# Designing a minibinder against a FAS1-like dehydratase domain

The target is a FAS1-like dehydratase domain-containing protein from Bacillaceae.

Target sequence: MTNEHIELHRYTHTINEKQVEALKNVIGINDAGNLVPPTYATVIDFHGGMSFEKLTDLLAFDPSCVLHGSQQYKYISPIFTGDTIEAAVFLTGKTTKRGRTFVKLETKYNRGGECVMISRSTLIEQKGDRYV

Starting binder: MKYLLVDINEQGGANLYKSEATAKSFSFEYNEKLTKNPKLKKVIKKYFPKPETKPVVGAVPIEKGEEITEKVLEEKLKKVLKIKKIFYDN

Here is the predicted structure of the unmutated complex.
Amino acid sequence: MTNEHIELHRYTHTINEKQVEALKNVIGINDAGNLVPPTYATVIDFHGGMSFEKLTDLLAFDPSCVLHGSQQYKYISPIFTGDTIEAAVFLTGKTTKRGRTFVKLETKYNRGGECVMISRSTLIEQKGDRYV
Amino acid sequence: MKYLLVDINEQGGANLYKSEATAKSFSFEYNEKLTKNPKLKKVIKKYFPKPETKPVVGAVPIEKGEEITEKVLEEKLKKVLKIKKIFYDN
């Protein structure tokens, strides 16, 4: 039975040329190509439809008590400006110990049915603590 | 390339992450030791005052073998002009 991979949310993001160029300027890439920089992955998440507020609501977390413990993105195929990415967010683990709740998430990113990136996240809620 | 990410929230707190980007990957991980280091906090507060309306995220490049000390951090921040946050500019 199981709670192995529970889909929490699904959304679509089309890679925006202005956001890609602006990111290239901030990180110092002068490439005129349409290849998306690796750090754009966070734009897909937080600008595309999985804001921190949305995620904490889905998990029933108090956002003021939540730490984003880690994030890892691995590209399977290159992503280009203009691509439409469908992201599916899964809960893959939840453990509560001593007032701390640890949640592990996995997001699969598809382009036309092909998985092009996977991410894994860890969030921690501890009520009564503020994360500075 | 390796970075120190400085995430300043609306409450004036700073969370520090060790980060790395390659051609096919990007990651960041919260670092409690760096976040709770009072000497680093003092330097960060000097160069990243409390935001009034929006979170502020800064990225400080870390060279190979470079230790993250208050001297190194301050030296980098003195040389780095303010970086405009493109995601909040409208």

All structures and effects described here come from computation, not from experiment.

## The binder's third strand and its surroundings

Q: Binder Phe28 and Tyr30 pair backbones with the target's Gln71 and Gly69, and Ile83 grazes its Val26. What happens to binding with Phe28Ser + Tyr30Phe + Ile83Trp?

A: It probably deteriorates sharply. No reliable complex is modelled, and the three mutations cannot be separated. The starting design remains the parent, the best so far.

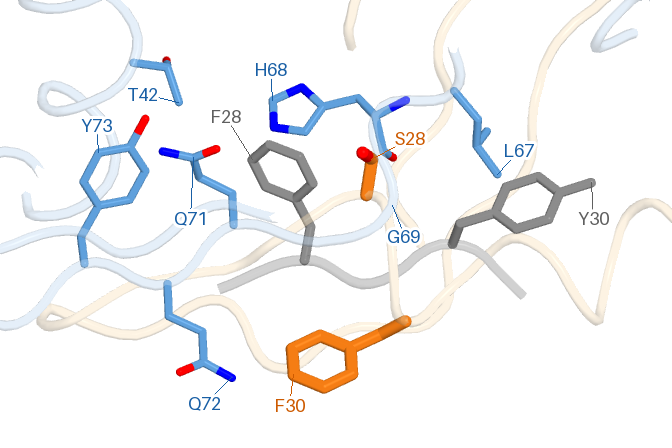
Phe28Ser + Tyr30Phe, laid onto the parent's pose near target His68, Gly69 and Gln71, with old side chains gray, new ones orange and target residues blue. The close-ups each come from a single predicted structure, whose polar contacts are dashed; the description keeps to bonds found in a majority of the models.

Q: Binder Asp7 makes no steady contact, Phe26 rests on target Pro38, Thr39, Thr42 and Tyr73, and Ile86 meets Ala22, Leu23 and Val26. Is Asp7Tyr + Phe26Met + Ile86Ala an improvement?

A: Yes, a large predicted one, and this mutant becomes the parent. The binder shifts, and Tyr7 packs against target Phe46. Met26 loses Pro38 and Ala86 only skims the target, so the new aromatic contact is a plausible, though unisolated, cause.

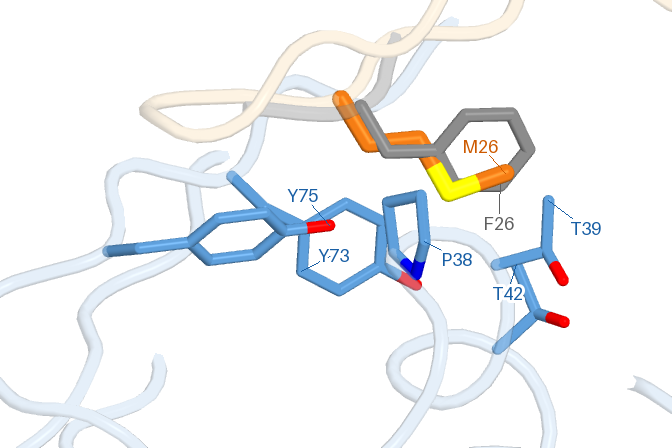
Phe26Met beside target Pro38, Thr39, Thr42 and Tyr73.

Q: Binder Tyr17 hydrogen-bonds to the backbone of target His68, Tyr30 lies against Leu67 and Gly69, and Val57 against Phe46. Is Tyr17Ile + Tyr30His + Val57Ser worth it?

A: Probably not; binding is predicted to fall. His30 keeps the old contacts, but Ile17 has no hydroxyl for the hydrogen bond, and Ser57 trades Phe46 for a bond to target Thr42's backbone. Either loss may contribute.

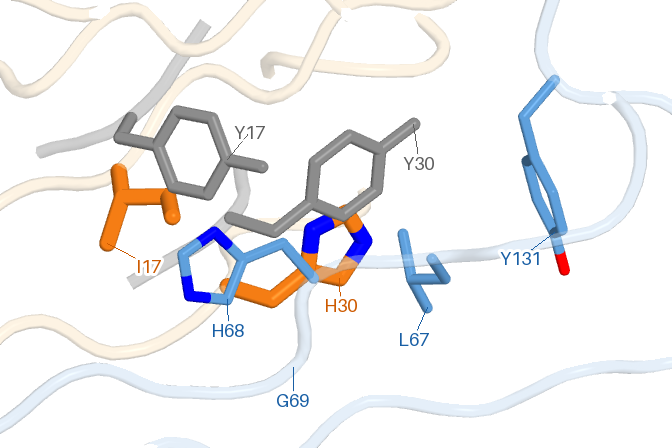
Tyr17Ile + Tyr30His near target Leu67, His68 and Gly69.

Q: Binder Val57 touches target Phe46. What happens with Val57Leu alone?

A: Binding probably weakens. Leu57 meets target Thr42 instead, and binder Val60 and Pro61 leave target Val26. Leucine's shape seems to suit this spot less well.

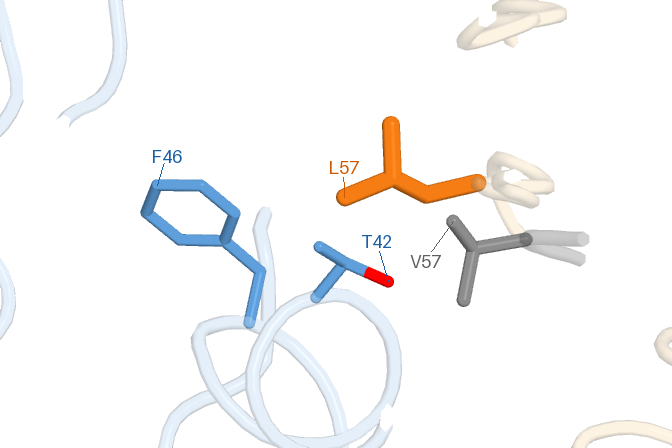
Val57Leu beside target Thr42 and Phe46.

Q: Binder Glu29 brushes target Gly69 and Ser70, while Tyr88 packs on and hydrogen-bonds to His47. Does Glu29His + Tyr88Leu improve binding?

A: No, a large regression is predicted, with no dependable placement of the binder. Leucine offers His47 neither ring nor hydroxyl, though His29 could also be responsible.

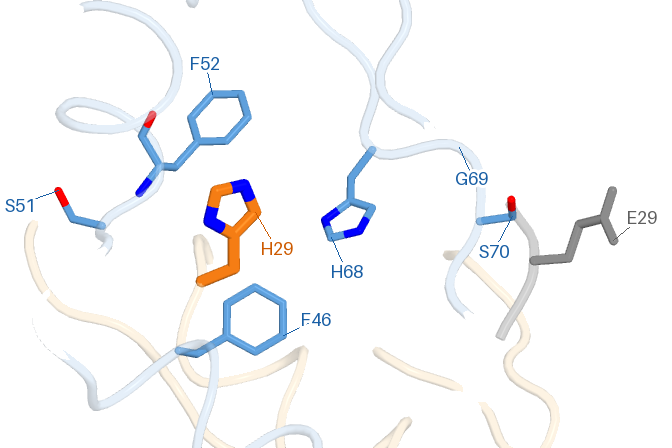
Glu29His, laid onto the parent's pose near target Gly69 and Ser70.

Q: Binder Ser25 grazes target Tyr73 and Tyr75, Tyr30 covers Leu67 and Gly69, and Ile83 sits against Leu23 and Val26. Is Ser25Arg + Tyr30Leu + Ile83Gly worth making?

A: Probably not; predicted binding drops steeply, and the complex becomes uncertain. Glycine removes a hydrophobic side chain and tends to loosen helices, one possible reason among three changes.

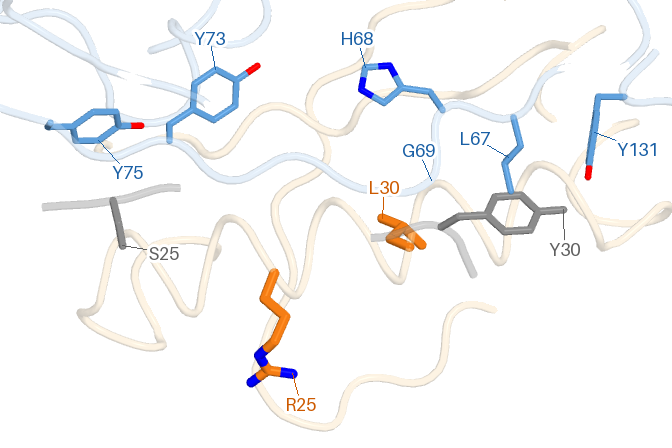
Ser25Arg + Tyr30Leu, laid onto the parent's pose near target Leu67, Gly69, Tyr73 and Tyr75.

## The binder's third helix and sheet

Q: Binder Glu10 lies near the like-charged target Glu53, Val57 touches Phe46, and Phe87 contacts Gln19, Leu23, Val43 and His47. What does Glu10Pro + Val57Ile + Phe87Leu do to binding?

A: It probably stays level, so the parent stands. Pro10 removes the repulsion, Ile57 keeps target Phe46 and adds Thr42, and Leu87 loses Leu23. Small gains and losses may cancel.

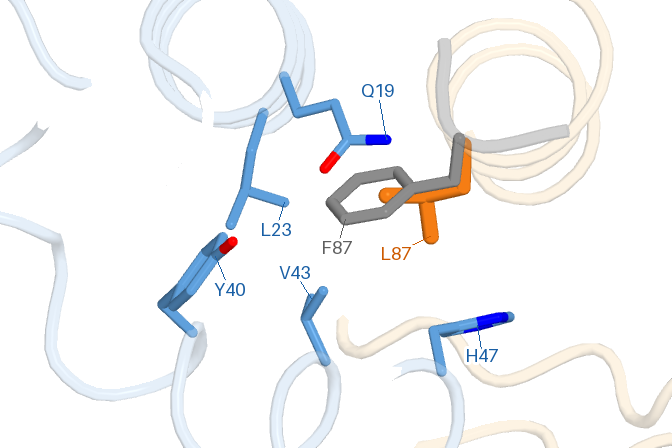
Phe87Leu among target Gln19, Leu23, Val43 and His47.

Q: Binder Phe28 packs against target Thr42, His68, Gln71 and Tyr73, Glu29 brushes Gly69 and Ser70, and Tyr30 meets Leu67 and Gly69. Is Phe28Tyr + Glu29Ala + Tyr30Leu an improvement?

A: No, a major regression is expected, and no trustworthy pose emerges. Altering three consecutive residues may disturb the strand's pairing with the target.

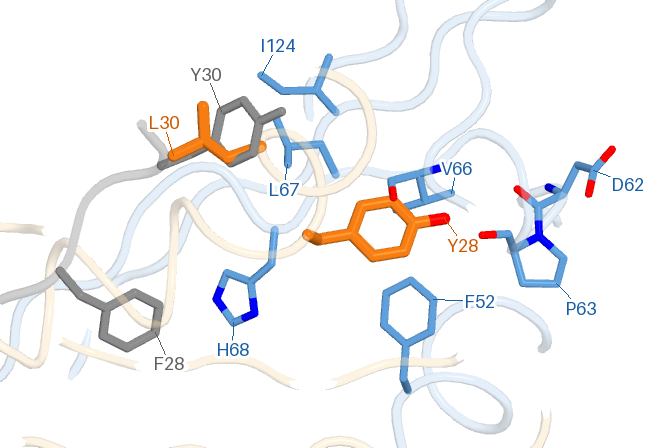
Phe28Tyr + Tyr30Leu, laid onto the parent's pose near target Phe52, Leu67 and His68.

Q: Binder Tyr30 rests on target Leu67 and Gly69. Is Tyr30Met alone worth it?

A: Probably not; weaker binding is predicted. Met30 keeps both contacts and the backbone bond, but binder Met26 slips off target Thr42 and Tyr73. Tyrosine may hold the strand in place better, although the local contacts do not show why.

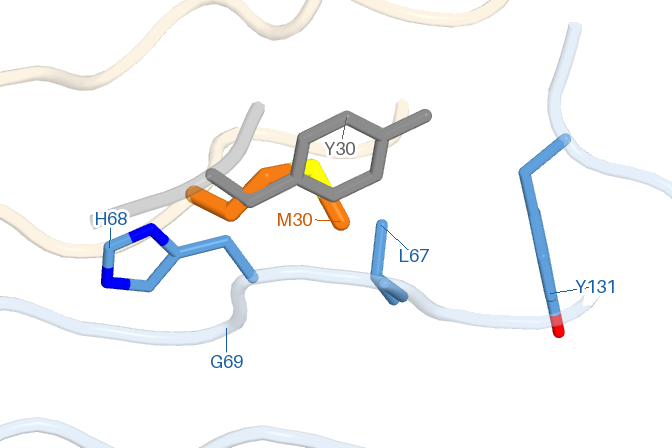
Tyr30Met beside target Leu67, His68 and Gly69.

Q: Binder Leu5 just reaches target Thr42, and Lys82 has no steady partner. What happens with Leu5Met + Lys82Leu?

A: Binding probably holds steady, and neither mutation is kept. Met5 settles against Thr42, apparently to little effect, while Leu82 still finds no partner.

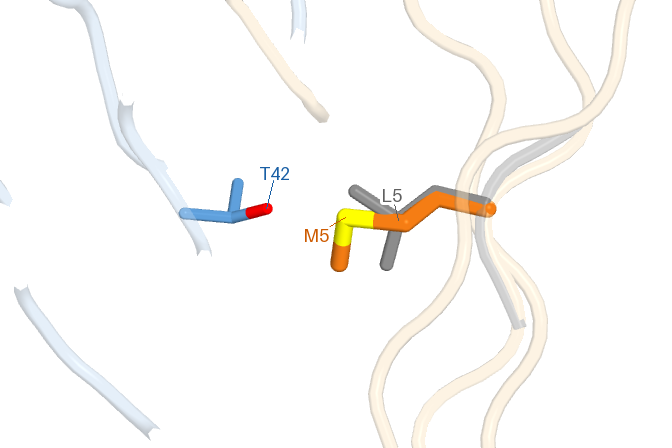
Leu5Met next to target Thr42.

Q: Binder Phe87 nestles among target Gln19, Leu23, Val43 and His47. Does Phe87Tyr improve binding?

A: No; predicted binding is neither better nor worse. Tyr87 keeps all but Leu23, suggesting that the site tolerates a hydroxyl without rewarding it.

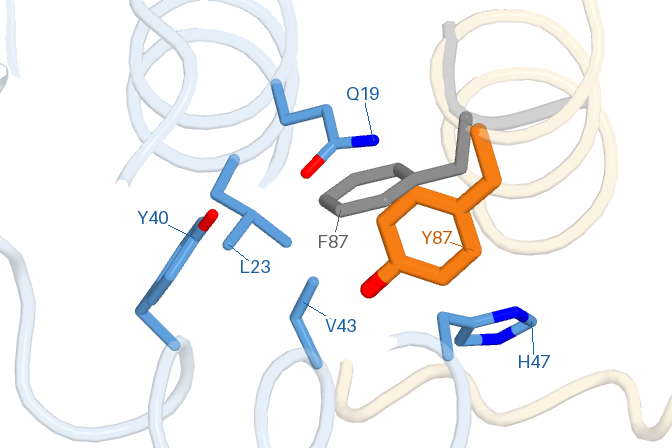
Phe87Tyr among target Gln19, Leu23, Val43 and His47.

Q: Binder Met1 grazes target Ile27, and Phe87 occupies that same site. Is Met1Gln + Phe87Glu worth trying?

A: Probably not; a steep fall is predicted, with no convincing complex. Leucine and tyrosine were tolerated at 87, so a charge beside target Leu23 and Val43 is the likelier cause.

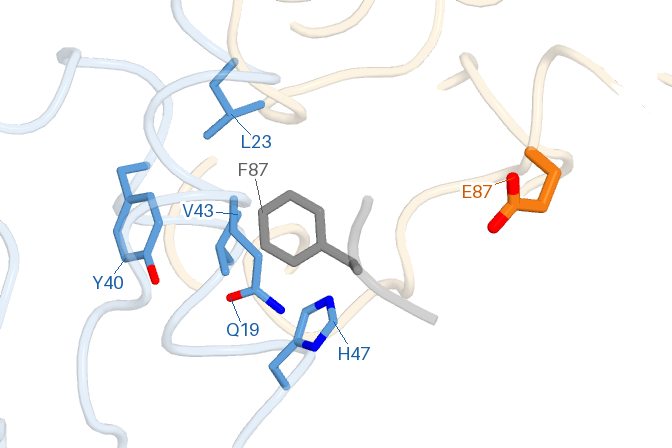
Phe87Glu, laid onto the parent's pose among target Gln19, Leu23, Val43 and His47.

## Around the target's Thr39, Phe46 and Glu53

Q: Binder Gln11 hydrogen-bonds to target Glu53, Ser25 skims Tyr73 and Tyr75, and Tyr88 bonds to His47. What happens with Gln11Pro + Ser25Met + Tyr88Phe?

A: Binding probably deteriorates. Met25 gains target Gln72 and Phe88 still packs on His47, but Pro11 loses contact. The two missing side-chain hydrogen bonds may outweigh the added packing.

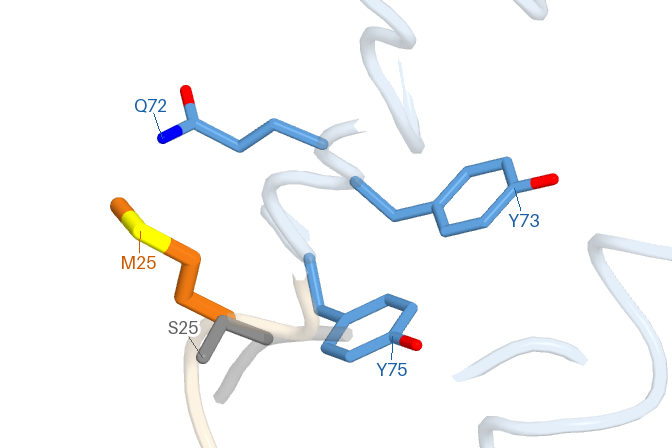
Ser25Met near target Gln72, Tyr73 and Tyr75.

Q: Binder Tyr3 lies on target Ile27 and Thr39, Tyr7 on Phe46, and Glu10 near Glu53. Is Tyr3Arg + Tyr7Gly + Glu10Asp an improvement?

A: No, the prediction is a large regression. The binder shifts, Arg3 and Gly7 make no steady contact, and Asp10 preserves the repulsion. Losing two aromatic anchors is the likely reason.

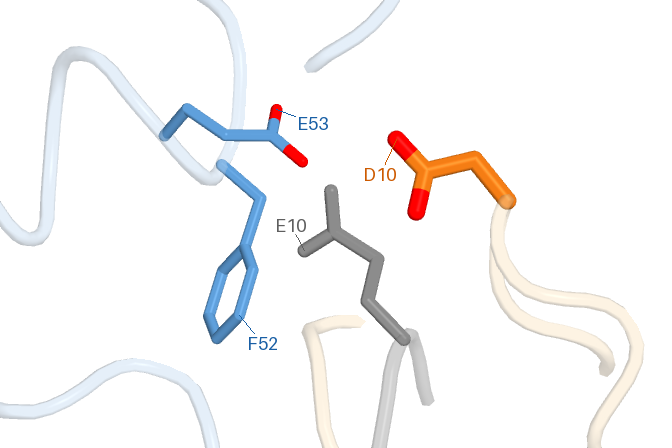
Glu10Asp near target Phe52 and Glu53, with the parent laid onto the mutant's pose.

Q: Binder Met26 touches target Thr39, Thr42 and Tyr73. Is Met26Phe worth it?

A: Probably, yes. A gain in binding is predicted, and this mutant becomes the parent. The ring keeps those contacts and recovers Pro38, presumably filling the space better. The earlier large gain therefore probably came despite Met26.

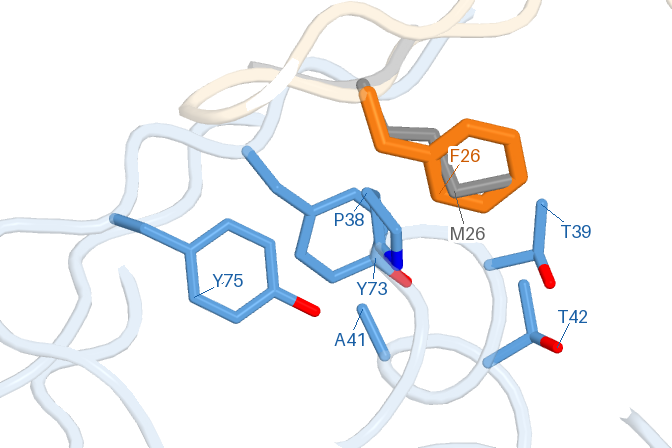
Met26Phe among target Pro38, Thr39, Thr42 and Tyr73.

Q: Binder Pro55 touches target Phe46 and Ser51, and Ala86 brushes Gln19 and Ala22. What happens with Pro55Arg + Ala86Ile?

A: Binding probably improves, and both mutations are kept. Arg55 lies along target Phe46 and Phe52 and hydrogen-bonds to Met50's backbone. Ile86 packs against Gln19 and Ala22, and its backbone bonds to Gln19. Both larger side chains may help, but their shares are unknown.

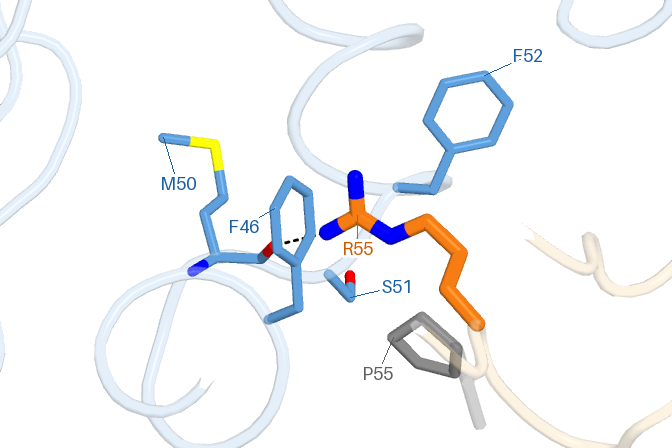
Pro55Arg beside target Phe46, Met50, Ser51 and Phe52.

## The interface as a whole

That last mutant is the best overall, with a confidently modelled interface and far better predicted binding than the start. Positions 26 and 86 have reverted, leaving Asp7Tyr + Pro55Arg as the net change.

Final binder: MKYLLVYINEQGGANLYKSEATAKSFSFEYNEKLTKNPKLKKVIKKYFPKPETKRVVGAVPIEKGEEITEKVLEEKLKKVLKIKKIFYDN

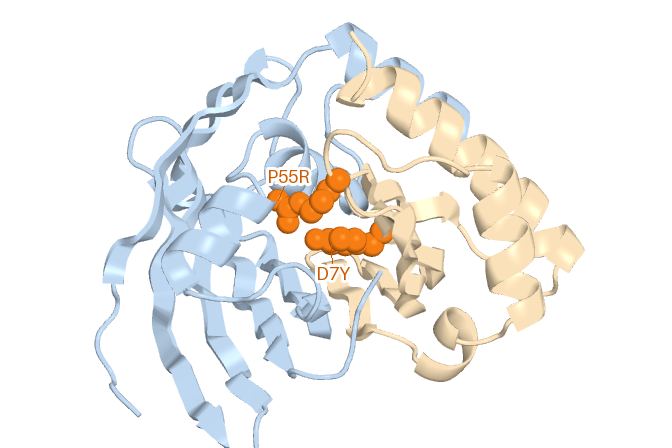
The final complex, with the target pale blue, the binder pale orange and side chains that differ from the start as orange spheres.

The predictions favor a binder that extends the target's sheet, with the backbones of binder residues 24, 26, 28 and 30 bonding to target Tyr75, Tyr73, Gln71 and Gly69. Along that strand, phenylalanine beats methionine at 26 and tyrosine beats it at 30. Phe28 and Tyr17, both against target His68, seem worth preserving, though neither was changed alone.

Around target Phe46, the models favor aromatic Tyr7, long, hydrogen-bonding Arg55, and a β-branched valine or isoleucine at 57. The binder's third helix appears to need hydrophobic side chains at 83, 86 and 87 against the target's Gln19 to Val26 stretch, with Tyr88 beside His47.

The predictions argue against leucine at 57 and, less directly because the mutations came in groups, against a negative charge at 87, glycine at 7 or 83, and stripping the aromatic rings from positions 3, 17, 28 or 88.